A lone tryptophan sat among the tyrosines of the binding site on this target, a bacterial YhcG N-terminal domain-containing protein. Facing it was a helical minibinder of 91 residues. All structures and binding effects here were predicted rather than measured, and could be mistaken.

Target: MAKKSINILDKDYTRWVKELSTRYRKSQIKAAVKVNSEMLRYYWELGRDIVTKQAESKWGSGFMKNLSRDLKAQISSATCFSPTNILYMKNFYRPI

Starting binder: MTKEEILELVLEEVEELKEEIKKKVKNEENLDKEGIKIVKEKIKKVLKKSEKSKNKKIYKYKLGGYKLLLMMGFSEEGIDEGFEIYKEIFN

Structure prediction before any mutation:
């Protein structure tokens, strides 16, 4: 039984494997890039609420830490609610 | 422009920037480093335009959106670098 040459298949196969690898990395990047318009809109709205509710004046000097703690307790998978991030959501709505 | 109109402009620009990041970044493990670099360059361009513009307020809102992208669009390691760049520029 004679072996078939695979030189052309090797070139086509190698290109295809490279394409598959490139497509996999692109898919990983798409999944890893998490900021989008809907999340930025959510952050802006949270900042707007803080300002329009006068939340810092109404709820005092611990407000940002308390909000951070309480949001993390409600949404355990969220990583965006550090006190610093919440402050920058407010500043997105109302820049200094 | 109203704050809502400025928000829509920022969201459109962020989607374009996100597509640029997806095109230029080759590996997920380099996403933060290369993504931060791309956002830094956008921030620098916006600041240069704001120096020539009489309407500096709109650029402040745009930079707020890019700052949030730096802080929360990438890994936690990238957050500190983006914040230091912002402090140097706006403080």

A script chose the substitutions, building each mutant on the best design so far, the parent. Residues below belong to the binder unless assigned to the target.

## Mutant 1: two glycines

After G65->N/G73->Q, predicted affinity was far lower. G65 in helix 3 had grazed target L40 and F92, and G73 in the following loop had grazed target A32 and V35. The mutant could not be placed reliably, perhaps because one or both spots lacked room for a side chain.

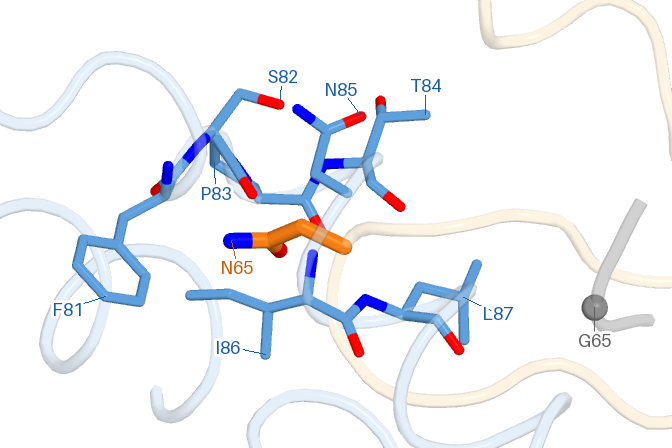
G65->N overlaid on the parent's pose near target T84, N85 and L87, with the old side chain gray, the new one orange and target residues blue. Each close-up shows one of several predicted models, with close polar atoms joined by dashes; the text follows the consensus of the predictions, so the two can differ.

## Mutant 2: larger aromatics

For L11->Y/F83->W, the consequence was much worse predicted binding. L11 in helix 1 had rested against target S37, L40 and R41, and F83 in helix 4 against target Y88. No convincing complex emerged. Crowding seemed plausible, though either larger ring could have been responsible.

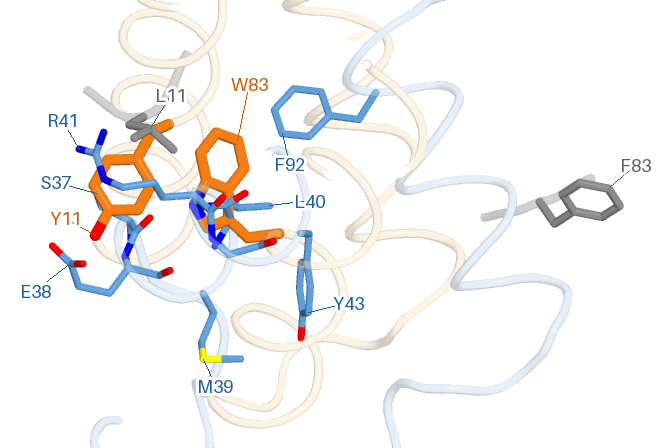
L11->Y/F83->W overlaid on the parent's pose, with target S37, L40, R41 and F92.

## Mutant 3: shorter side chains

After V14->S/L68->A, the modelled binder held on about as tightly as the parent, which was retained. S14 only brushed target L40, where valine had packed. In helix 3, A68 kept target F92 but gave up target L40, Y88 and M89. Nearby M71 picked up target Y43 and M89, possibly compensating.

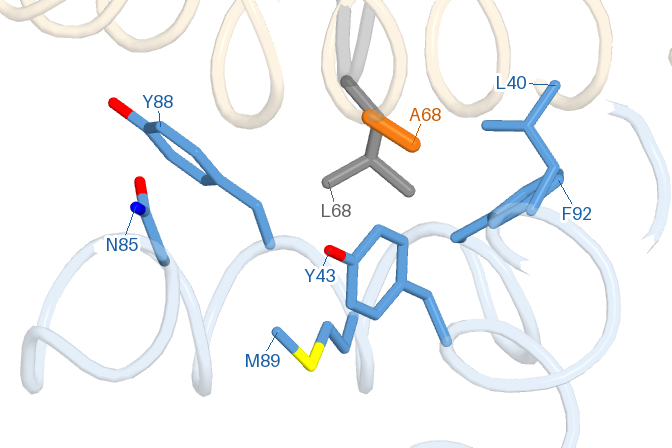
L68->A among target L40, Y43, Y88, M89 and F92.

## Mutant 4: tyrosine to histidine

As far as predicted binding went, Y61->H was highly detrimental. The helix 3 tyrosine had leaned on target P95, a familiar pairing of aromatic ring and proline. With the smaller, more polar histidine, the binder's placement became uncertain. That contact alone did not explain so large a drop.

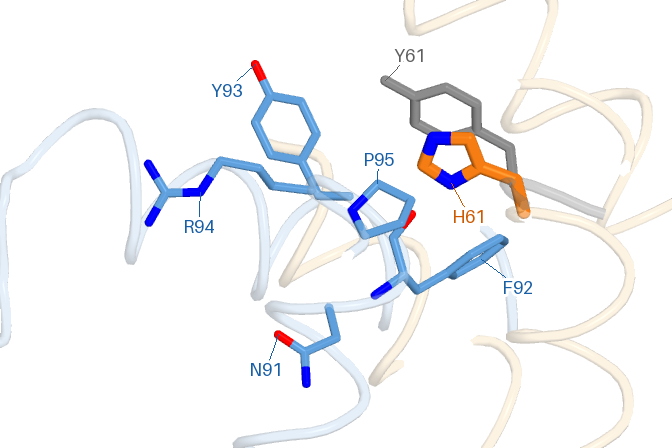
Y61->H overlaid on the parent's pose near target F92, Y93 and P95.

## Mutant 5: helix 3 hydrophobics

With L68->M/M72->F, the modelled association seemed to improve. M68 kept leucine's contacts with target L40, Y88, M89 and F92 and added target Y43. F72 kept target Y43, C80 and N85 while reaching target V35 and M89. Meanwhile L69 eased off target V35, and G73 formed a backbone hydrogen bond with target K34.

A flexible methionine beside a broad ring may have filled this largely hydrophobic patch more completely. Both were carried forward in the new parent.

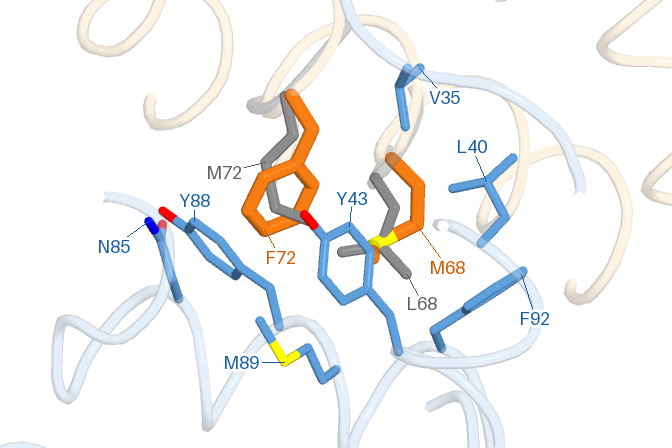
L68->M/M72->F against target V35, L40, Y43, Y88, M89 and F92.

## Mutant 6: three scattered sites

My read on V25->R/E28->D/G64->A was a probable large loss in predicted affinity. R25 lost valine's light touch on target I29, and the shorter D28 no longer reached target A32. K22 also left target I29 and K30. Although A64 packed against target F92, which glycine had only skimmed, the losses apparently mattered more.

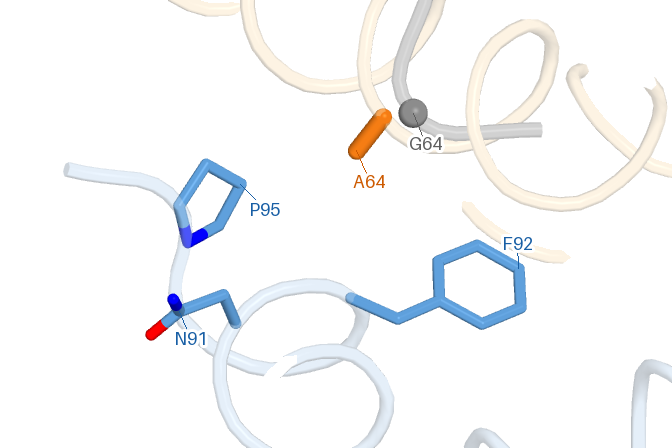
G64->A beside target N91, F92 and P95.

## Mutant 7: phenylalanine to lysine

After F72->K, computed affinity was far lower. The ring had nestled among target V35, Y43, C80, N85 and M89, whereas lysine yielded no dependable binding arrangement. Burying a charge there, without an acidic partner, was probably costly.

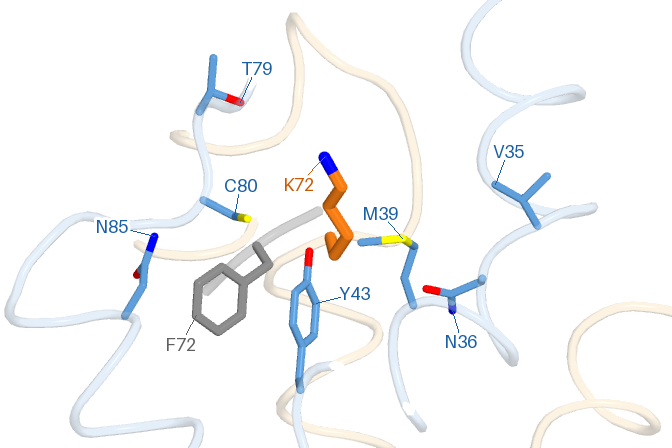
F72->K near target V35, Y43, C80 and N85.

## Mutant 8: two glutamates and a leucine

The consequence of E4->Y/E15->S/L69->F was a sharp decline in predicted binding. E4 had lain against target W44, E15 had hydrogen-bonded to target S37, and L69 had brushed target V33 and V35. With no trustworthy complex, a lost hydrogen bond could not be distinguished from excess bulk as the cause.

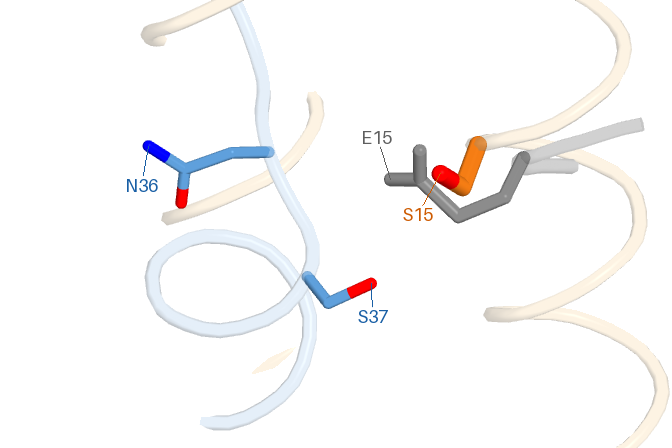
E15->S overlaid on the parent's pose beside target N36 and S37.

## Mutant 9: one smaller, one larger

After L7->A/G64->R, the binder was expected to hold on far more loosely than the parent. L7 had covered target W44 and F92, with G64 just touching the latter. The mutant found no clear fit. Alanine may have left those rings uncovered, or arginine may have crowded them.

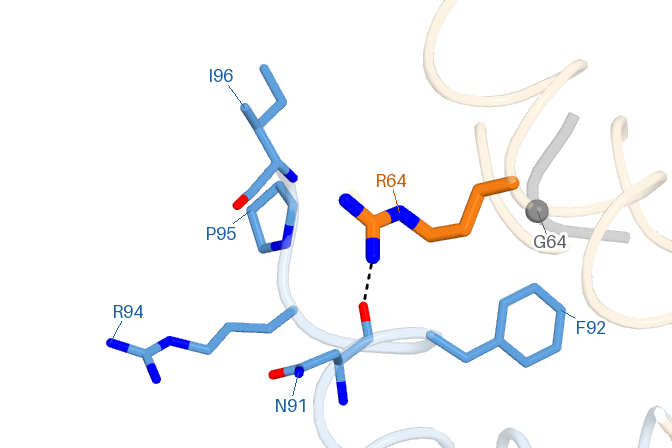
G64->R near target N91, F92, R94 and P95.

## Mutant 10: a trim in helix 2

For predicted binding, I36->V was neutral, and the parent stayed. Neither side chain touched the target consistently, so removing one carbon presumably left the interface undisturbed.

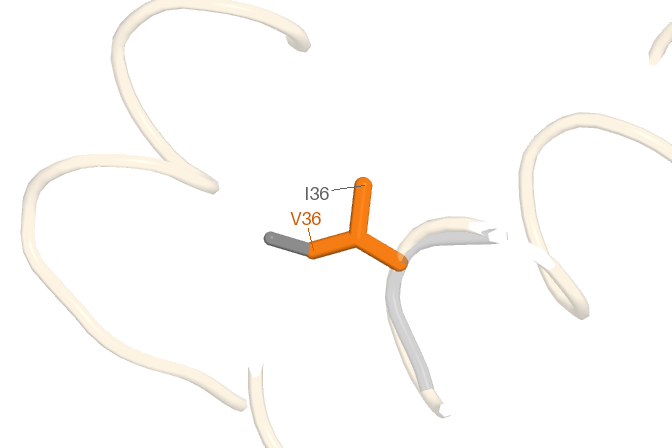
I36->V, with no target residue close enough to show.

## Mutant 11: charge reversals

With E8->K/E15->K, the modelled association seemed to deteriorate severely. Along helix 1, E8 had formed a salt bridge with target R41, and E15 a hydrogen bond with target S37. The mutant had no reliable pose, plausibly because the lysines met repulsion from this basic stretch of the target.

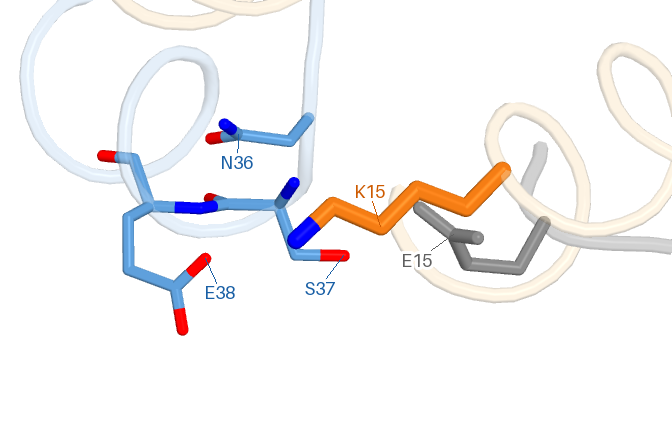
E15->K overlaid on the parent's pose beside target N36, S37 and E38.

## Mutant 12: valine and lysine

I read M68->V/F90->K as a probable loss in computed affinity. V68 retained target L40, Y43 and F92 but fell short of target Y88 and M89. K90 lost phenylalanine's faint contact with target I96. Since alanine at 68 had been tolerated in mutant 3, shortening alone was an incomplete explanation, and K90 may have contributed.

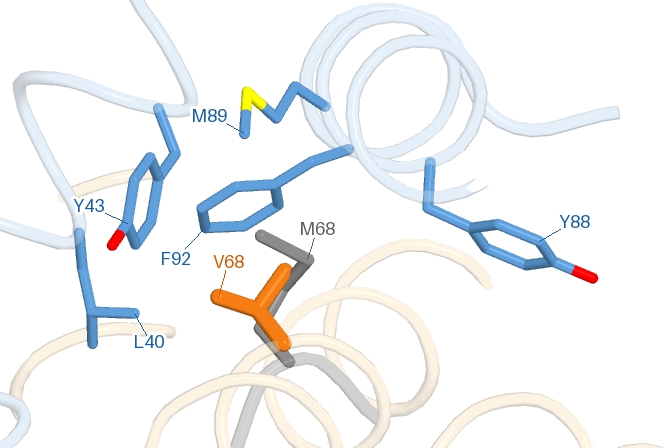
M68->V facing target L40, Y43, Y88, M89 and F92.

## Mutant 13: a leucine isomer

After L9->I, predicted affinity was higher, and this mutant became the parent. Neither residue made steady contact with the target. Elsewhere, E19 gained a salt bridge to target K30, Y61 met target W44 as E4 left it, and K22 moved from target I29 to target K26. Altered branching may have adjusted how helix 1 sat, but the contacts revealed no direct cause.

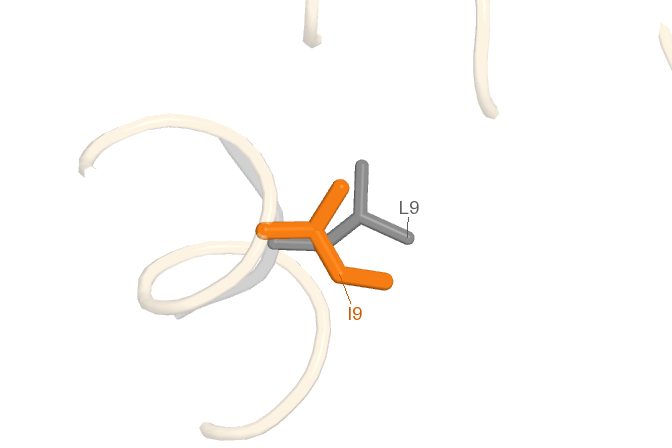
L9->I, with no target residue near enough to draw.

## Mutant 14: phenylalanine to methionine

For F72->M, the predicted consequence was much weaker binding. Phenylalanine had contacted target V35, Y43, C80 and N85, and restoring the original methionine left no credible complex. Methionine had occupied this patch in the starting design, but in this parent the ring's breadth and rigidity appeared important.

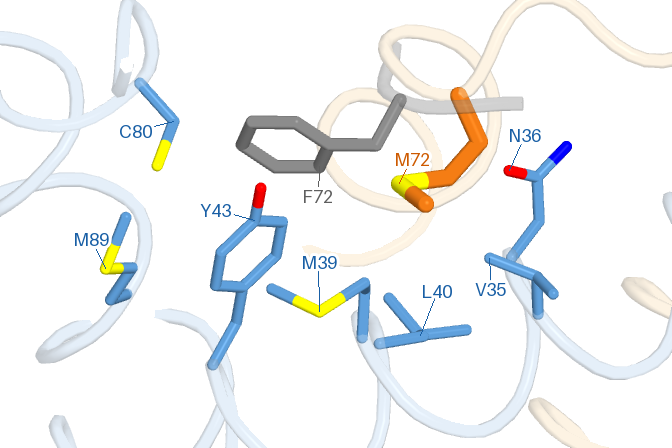
F72->M near target V35, Y43, C80 and M89.

## Mutant 15: alanine and serine

After L31->A/Y61->S, the modelled grip was about as tight as the parent's, so neither was kept. A31 lost leucine's packing against target A32 and V33 and only grazed target I29. S61 lost target W44 and scarcely reached target P95.

New contacts, including E4 with target W44 and L7 with target F92, may have compensated. A ring at 61 thus seemed dispensable here, leaving the histidine result unexplained.

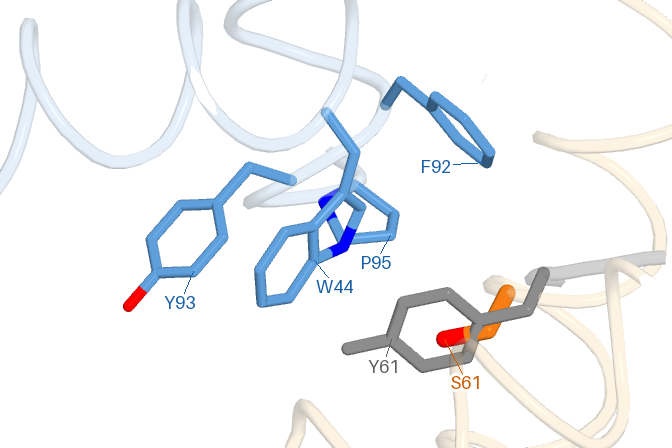
Y61->S beside target W44, F92, Y93 and P95.

## Mutant 16: a lysine and two leucines

In terms of predicted binding, E29->K/K67->L/G78->L was beneficial, and all three entered the parent. In helix 3, L67 settled against target Y88, which lysine had only brushed. F72 regained target M89, K60 hydrogen-bonded to the backbone of target I96, and the F83 backbone bonded to target Y88.

Leucine offered a nonpolar surface suited to a tyrosine ring. Still, K29 and L78, which like their predecessors made no steady target contact, could have helped indirectly.

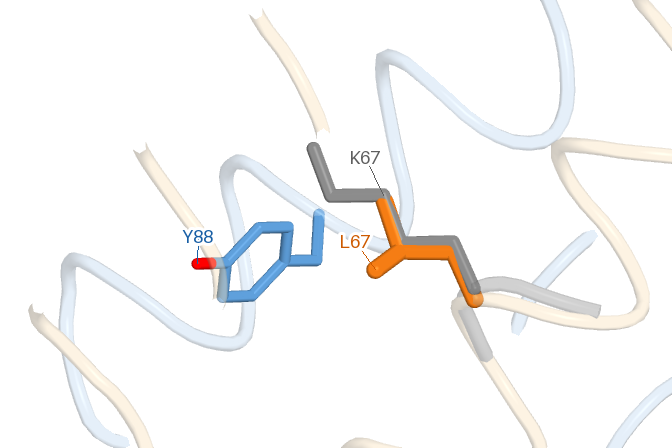
K67->L next to target Y88.

## Mutant 17: helix 1 charges

With K3->D/E19->L, the computed association seemed to deteriorate greatly. D3 still touched target W44 but lost lysine's packing against target Y93 and its hydrogen bond to that residue's backbone. L19 gave up the salt bridge to target K30, as did E15. A new bridge from E4 to target R48 apparently could not offset losses at both ends of the helix.

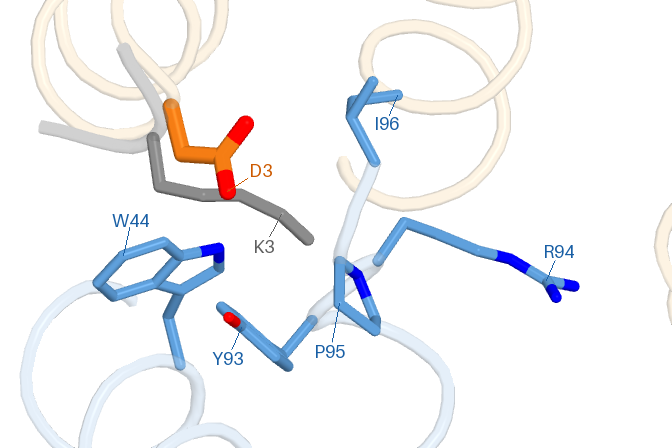
K3->D near target W44, Y93 and R94.

## Mutant 18: the start of helix 1

My reading of K3->M/L7->V/V10->A was a probable steep fall in predicted affinity. The original trio had covered target W44, F92 and Y93, and the mutant could not be confidently positioned. Methionine lacked lysine's hydrogen-bonding amine, while valine and alanine offered less hydrophobic reach. Any of these could have mattered.

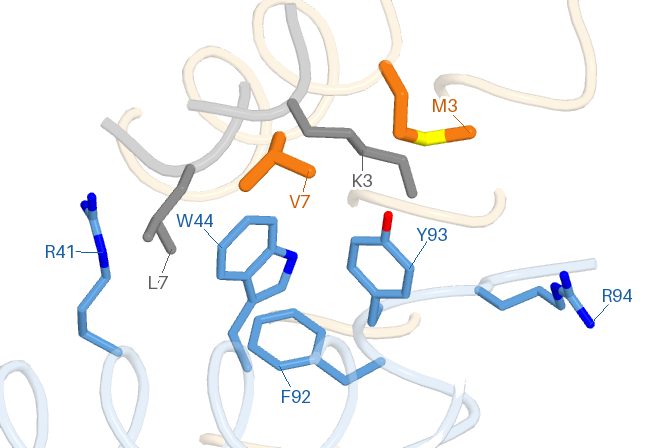
K3->M/L7->V with target R41, W44, F92 and Y93.

## Mutant 19: glutamate and isoleucine

After L31->E/F72->I, expected affinity was far lower. L31 in helix 2 had packed against target A32 and V33, but glutamate only skimmed the former. I72 kept target Y43, C80 and N85 while losing target V35, Y88 and M89. Both substitutions reduced nonpolar contact, so they may have shared responsibility.

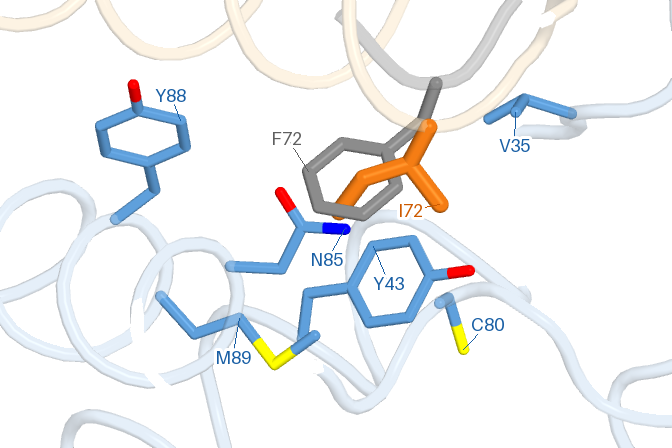
F72->I among target V35, Y43, C80, N85, Y88 and M89.

## What the target wanted

The best design was mutant 16, carrying L9->I/E29->K/K67->L/L68->M/M72->F/G78->L. It was predicted to bind far better than the start, with a confidently modelled interface.

Final binder: MTKEEILEIVLEEVEELKEEIKKKVKNEKNLDKEGIKIVKEKIKKVLKKSEKSKNKKIYKYKLGGYLMLLMFGFSEELIDEGFEIYKEIFN

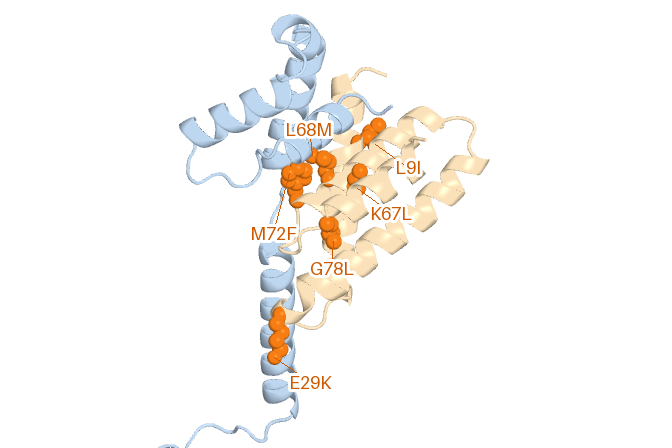
The final complex, with the target pale blue, the binder pale orange and side chains that differ from the start as orange spheres.

The predictions favored a hydrophobic center on helix 3. The clearest preference was phenylalanine at 72, against target V35, Y43, Y88 and M89. Beside it, M68 reached target L40 and F92, and L67 joined M71 and F83 around target Y88, although neither M68 nor L67 was tested alone.

On helix 1, they favored keeping nonpolar L7, V10 and L11 over target W44, F92 and L40, with isoleucine at 9 away from the interface. Polar contacts framed that strip: K3 bonded to the backbone of target Y93, E8 paired with target R41, and E15 and E19 paired with target K30.

The predictions argued against replacing the ring at 72 or putting histidine at 61. Less certainly, because the substitutions came in groups, they also disfavored reversing helix 1 charges, shrinking L7, and enlarging the glycines at 64, 65 and 73 that lay close against the target.